Changing a nanobody against ribosomal silencing factor RsfS

The target is ribosomal silencing factor RsfS from Clostridia.

Target sequence: MTLDPGVLAETAVRAARSKKAYDIVVLNISTSSIMADNFLICTGRSTIHVKSIAEGIIEEIEKEAGLVPRLEGWRQAKWILMDYGSLIVHVFLEEDRKFYNLERLWGDAGKLGLARNE

Starting nanobody, numbered sequentially along the chain: QVQLVESGGGLVQAGDSLRLSCAASGRTFGALASGWFRQALGKEREFVAVISWSTGRTYYTDSVKGRFTISRDNAKNTVYLQMNSLKPEDTAVYYCARFNLYLGLDIESPAGYAYWGQGTQVTVSS

Modelled complex:
């Protein structure tokens, strides 16, 4: 039903690793944004690999938590976004990951969140 | 391409209520939250409220807390702003917008919003 946000993120990381995703990063954004508690960001080597990673994550989370994501970007697979509510998973091709640079944009979210939580 | 259309604005007296609607046509990649902004004559566009699309979590600017309620109907791709206890200082053009996670992290800044409606006028007379 409802998993701890950290447990959901860990499930997704395990699935991503099993599909050989690389540069796996989890960002805790819960203190600075209402959109989610965590982002998971990872990279596949090709559009086929990006889809394989995404499929692995979808299967494992459905198995472990019974959740299905709102899915975007599947057709082109340059950036697949899987929205689970508390967790948002981003599977990128390397070039697209560098271009959108979510890690830089959201990597300091905790520092900004402290200012807004006053 | 997405288009946002606001409706429900009008002229009312202080203390009255209005409900604004924002219907979207089309799809928006990465639009994980929807917000309302307003712009009074001679002022900059200011944040009013935002709601997360998936979780329904909300955040409001201080001057509207307890009076305004943002909500959404995901099946209709529509966001609402229920405005109660209206004051003359609430007079403004109200805009809905879709927050896009790769434009900026600040949900209160217009810079993080990629798609905007054309606005609906709310005028509150004393």

All structures and binding outcomes here come from computer prediction rather than measurement.

The first step changes F to Y at position 29, in the nanobody's CDR1, and is predicted to diminish binding. F29 rests against target residues E72, G73, W79 and L81. Tyrosine adds a hydrogen bond to the W79 backbone but loses G73 and L81, so its hydroxyl may pull the ring out of a snug fit. The starting design remains the current lead.

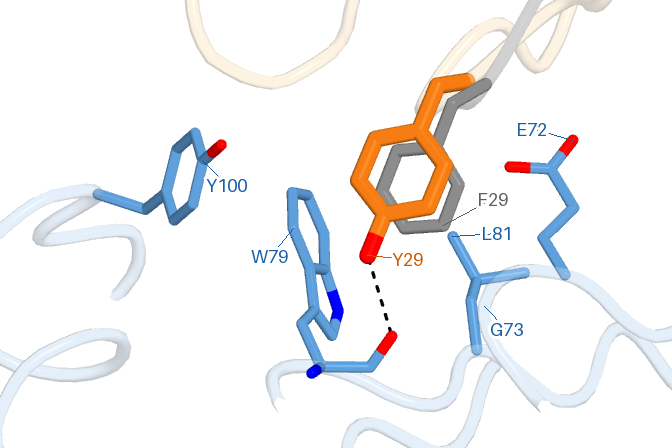
F to Y at position 29 near target E72, G73, W79 and L81, with the old side chain gray, the new one orange and target residues blue. Here and below, any dashes link polar atoms that lie close in one sampled model; the description keeps to bonds found in a majority of the models.

Three CDR3 changes come next: F to L at position 99, L to F at 101 and Y to G at 102. Together they are predicted to diminish binding sharply and are dropped. The original residues cover target M35, W79, H90, Y100, L102 and W106, a largely hydrophobic surface. The variant has no reliable placement, and this step cannot apportion the blame.

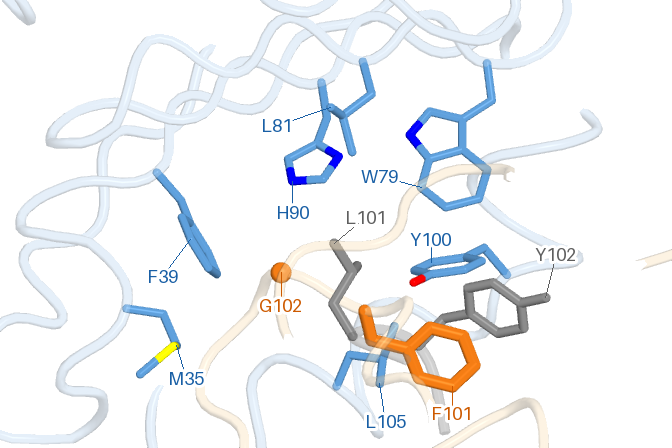
L to F at position 101 and Y to G at 102, with target residues including W79, H90 and Y100.

Changing L to A at position 32, in CDR1, is predicted to diminish binding, so leucine stays. It nestles against target M35 and I88, whereas alanine only grazes M35 and R70. The nanobody's L101 also loses target W79, H90 and L102, suggesting that L32 helps seat CDR3.

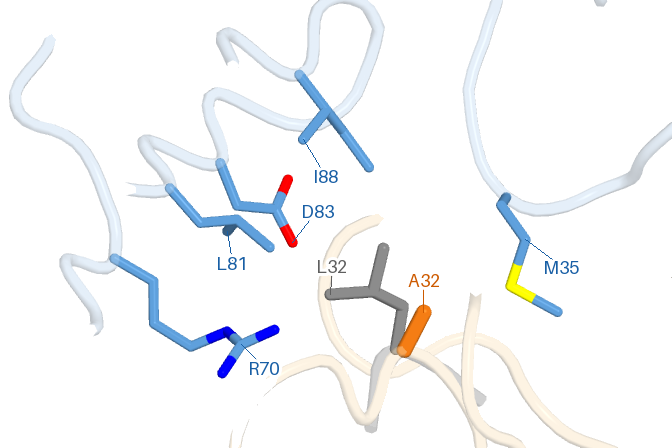
L to A at position 32, with target M35, R70 and I88.

With L to K at position 32, predicted binding diminishes greatly, and the change is discarded. No dependable pose emerges. Lysine probably suffers from carrying a charge into the greasy site between target M35 and I88.

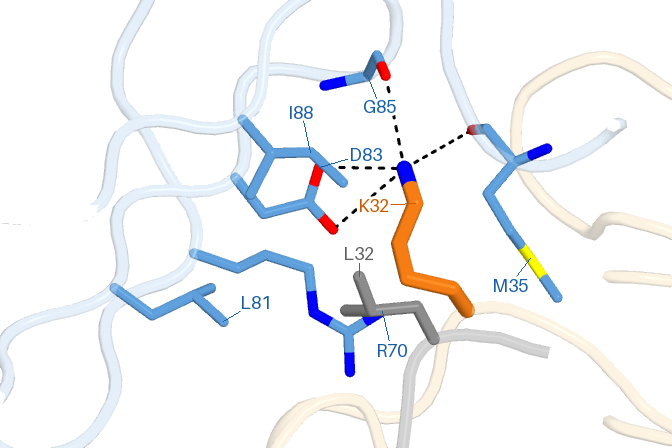
L to K at position 32, with target M35, D83 and I88.

Y to F at position 59, in CDR2, leaves predicted binding about the same and is not kept. Either ring just brushes target I34, so the hydroxyl seems to matter little. The nanobody's A33 loses its contact with target M35 at no evident cost.

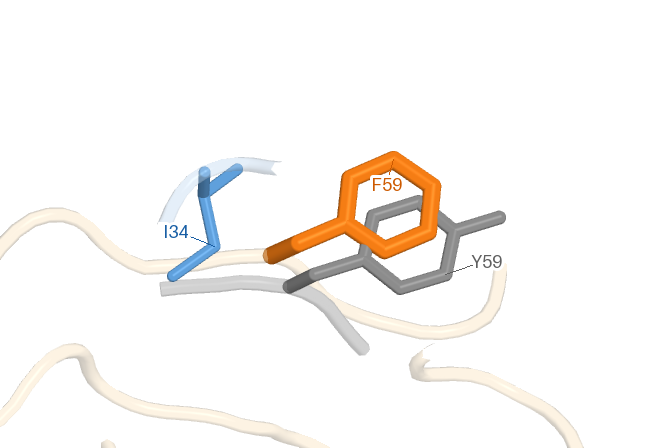
Y to F at position 59, beside target I34.

The next step makes Y to G at position 102 alone, which is predicted to diminish binding severely. Tyrosine lies against target W79 and Y100, and without it the nanobody finds no convincing pose. Glycine removes the ring and may loosen the loop, which could by itself account for the earlier triple change's result. Y102 stays.

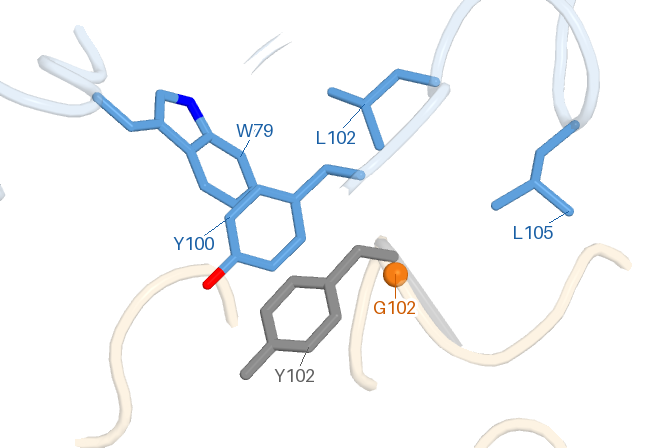
Y to G at position 102, with target W79, Y100, L102 and L105.

L to Y at position 105, in CDR3, is predicted to boost binding, and this variant becomes the current lead. Both side chains press on target W106, so the contacts alone do not explain the gain. A flat aromatic ring may simply suit tryptophan better.

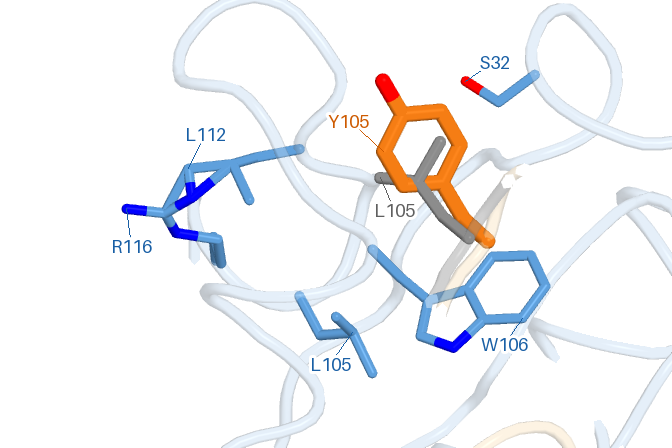
L to Y at position 105, with target residues including S32 and W106.

Predicted binding diminishes with F to L at position 29, and phenylalanine is retained. Leucine still meets target E72 and W79 but gives up G73 and L81, just as tyrosine does. Phenylalanine's particular shape seems to count, beyond being hydrophobic or aromatic.

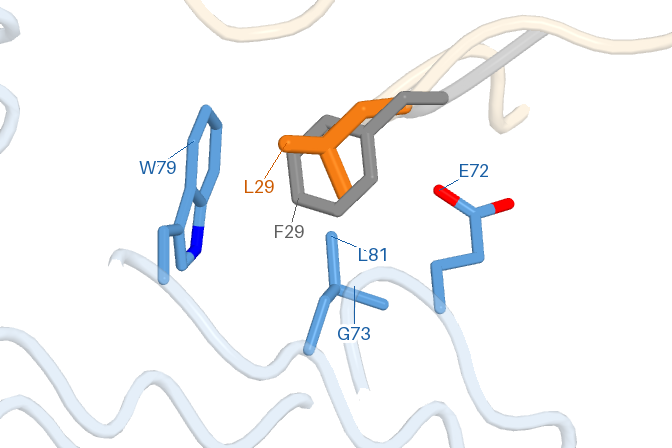
F to L at position 29, with target E72, G73, W79 and L81.

Another step combines L to F at position 32, S to Y at 54 in CDR2 and Y to L at 102. The set is predicted to diminish binding and is left behind. F32 and L102 in the nanobody keep their predecessors' partners. Y54 trades serine's hydrogen bond to target D83 for one to the V68 backbone, and spreads over target V68, P69, D83, Y84 and G85. Elsewhere, the nanobody's A31 backbone bonds to target R70 and its V50 reaches M35, but its F29 loses G73 and its R57 loses I34. The interface may shift to accommodate the new side chains, though no single change can be held responsible.

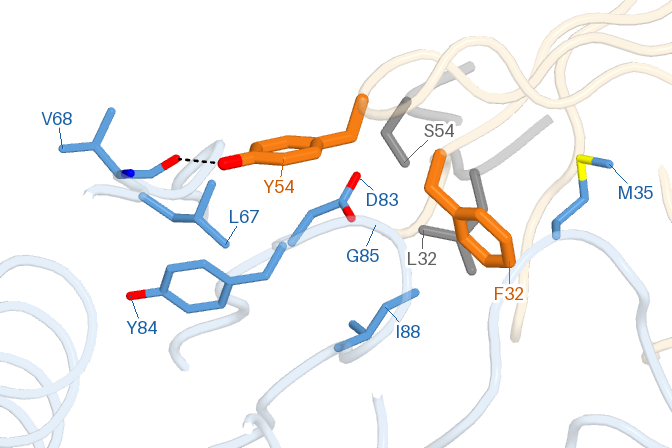
S to Y at position 54 and L to F at 32, with target M35, V68, D83, Y84, G85 and I88.

In CDR1, G to T at position 30, A to P at 31 and L to G at 32 are together predicted to diminish binding drastically, so the current lead stands. In that design, the G30 backbone hydrogen-bonds to target E72, A31 skims R70, and L32 meets M35 and I88. The variant cannot be placed with confidence. Threonine and proline could distort the loop, and glycine removes a hydrophobic anchor, but these effects are not separated.

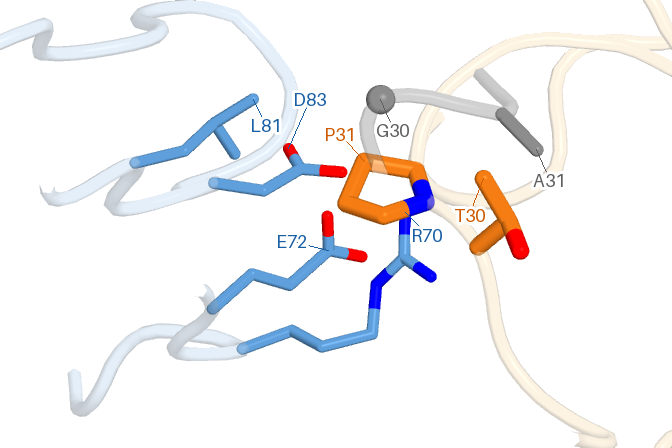
G to T at position 30 and A to P at 31, laid onto the earlier design's pose, with target R70, E72, L81 and D83.

L to M at position 103, in CDR3, makes little difference to predicted binding and is not adopted. Both residues make only glancing contact with target L105, which probably leaves little to gain or lose.

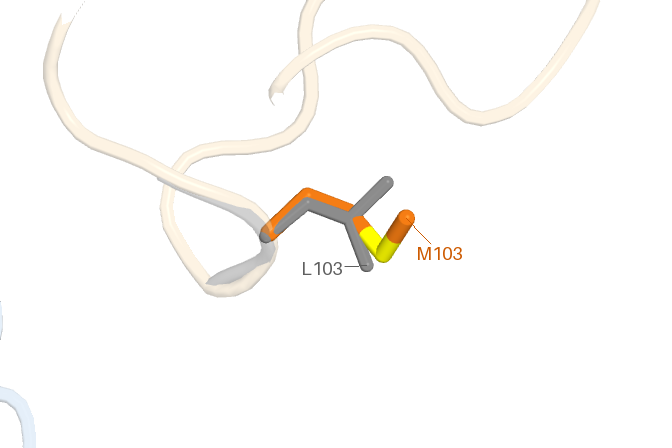
L to M at position 103, with no target residue close enough to be drawn.

Changing L to I at position 101 is predicted to boost binding, giving a new current lead. Leucine touches target W79, H90, L102 and W106. Isoleucine keeps W79, W106 and the backbone hydrogen bond to W106, but loses the other two. These contacts do not explain the improvement.

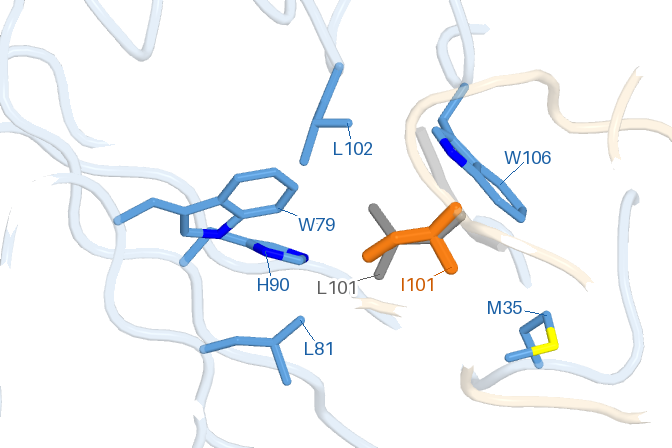
L to I at position 101, with target W79, H90, L102 and W106.

The following step makes A to S at position 31 and A to G at 33, both in CDR1, with I back to L at 101. This combination is predicted to boost binding and takes over as the current lead. Position 31 has no lasting target contact before or after, and G33 eases away from target M35. L101 regains target H90 and L102, while the nanobody's Y59 settles on target I34 and its I107 on M35. Removing the methyl at 33 may let the loops close around these residues, but no change is tested alone here.

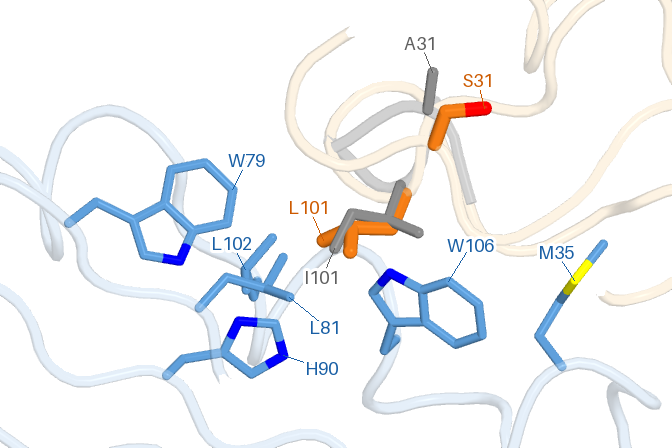
I to L at position 101 and A to S at 31, with target M35, W79, H90, L102 and W106.

Predicted binding is essentially unchanged by S to D at position 31, and serine stays. Neither residue holds a contact with the target, so the added charge apparently has no partner.

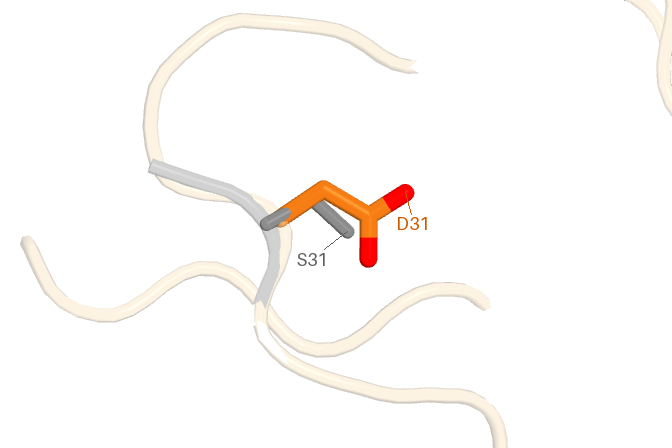
S to D at position 31, with no target residue close enough to be drawn.

I to F at position 107, in CDR3, also leaves predicted binding roughly level and is not carried forward. The ring exchanges target M35 for S33 and I34, while the nanobody's Y59 loses I34. The gains and losses plausibly cancel.

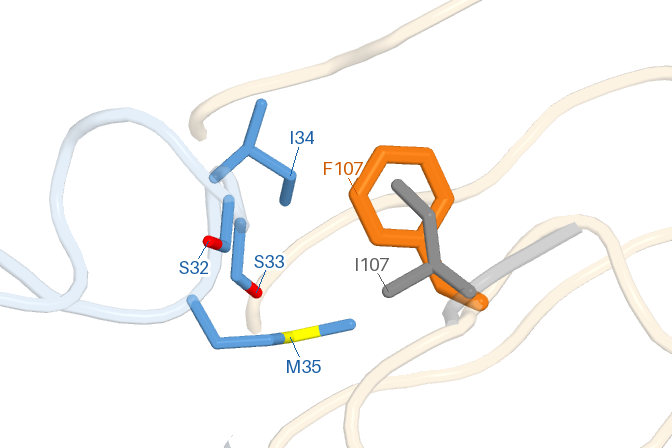
I to F at position 107, with target S32, S33, I34 and M35.

L to F at position 101, now on its own, is predicted to diminish binding, so leucine remains. Phenylalanine keeps all of leucine's contacts and adds target F39 and L81, but the nanobody's Y59 loses target I34. The ring may be too bulky to fit without nudging the other loops. As with isoleucine here, the number of partners is a poor guide to the outcome.

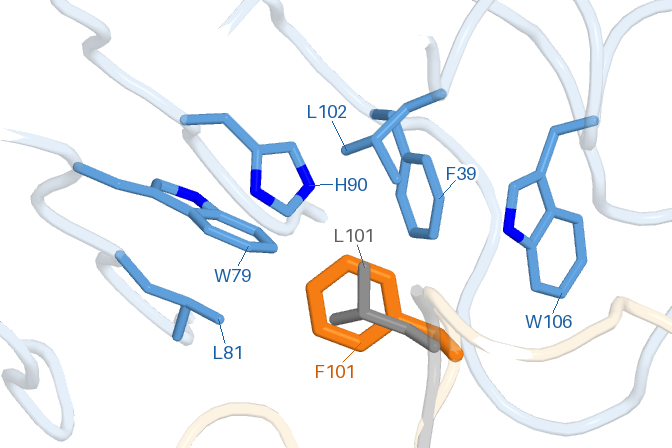
L to F at position 101, with target F39, W79, L81, H90, L102 and W106.

The best design carries A to S at position 31, A to G at 33 and L to Y at 105. It has a confidently modelled interface and is predicted to bind far better than the start.

Final sequence: QVQLVESGGGLVQAGDSLRLSCAASGRTFGSLGSGWFRQALGKEREFVAVISWSTGRTYYTDSVKGRFTISRDNAKNTVYLQMNSLKPEDTAVYYCARFNLYLGYDIESPAGYAYWGQGTQVTVSS

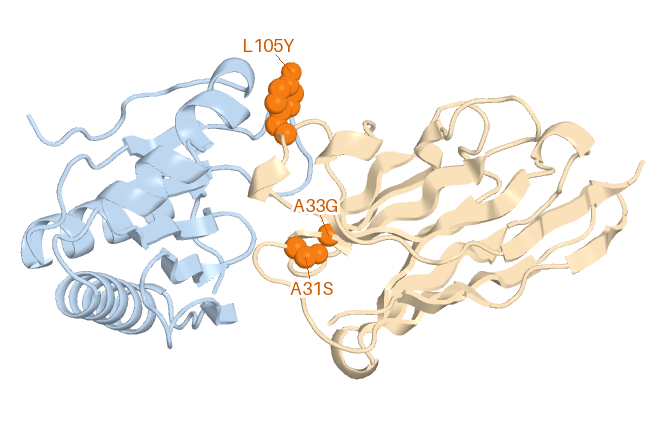
The final complex, with the target pale blue, the nanobody pale orange and side chains that differ from the start as orange spheres.

The predictions favor well-fitted hydrophobic side chains across this face of RsfS. In CDR1, they favor phenylalanine at 29 against target G73, W79 and L81, and leucine at 32 against M35, F39 and I88. In CDR3, they favor leucine or isoleucine at 101 between target W79 and W106, tyrosine at 102 against W79 and Y100, and tyrosine at 105 against W106. Serine at 31 and glycine at 33 are favored as a pair.

The best design also keeps F99 on target M35 and W106, backbone hydrogen bonds from positions 30 and 101 to E72 and W106, a hydrogen bond from S54 to D83, and a salt bridge from R57 to D37, though none is tested in isolation. Nanobody positions 31, 59, 103 and 107 tolerate the single changes tried. The predictions argue against tyrosine or leucine at 29, a small or positively charged residue at 32, phenylalanine at 101 and glycine at 102.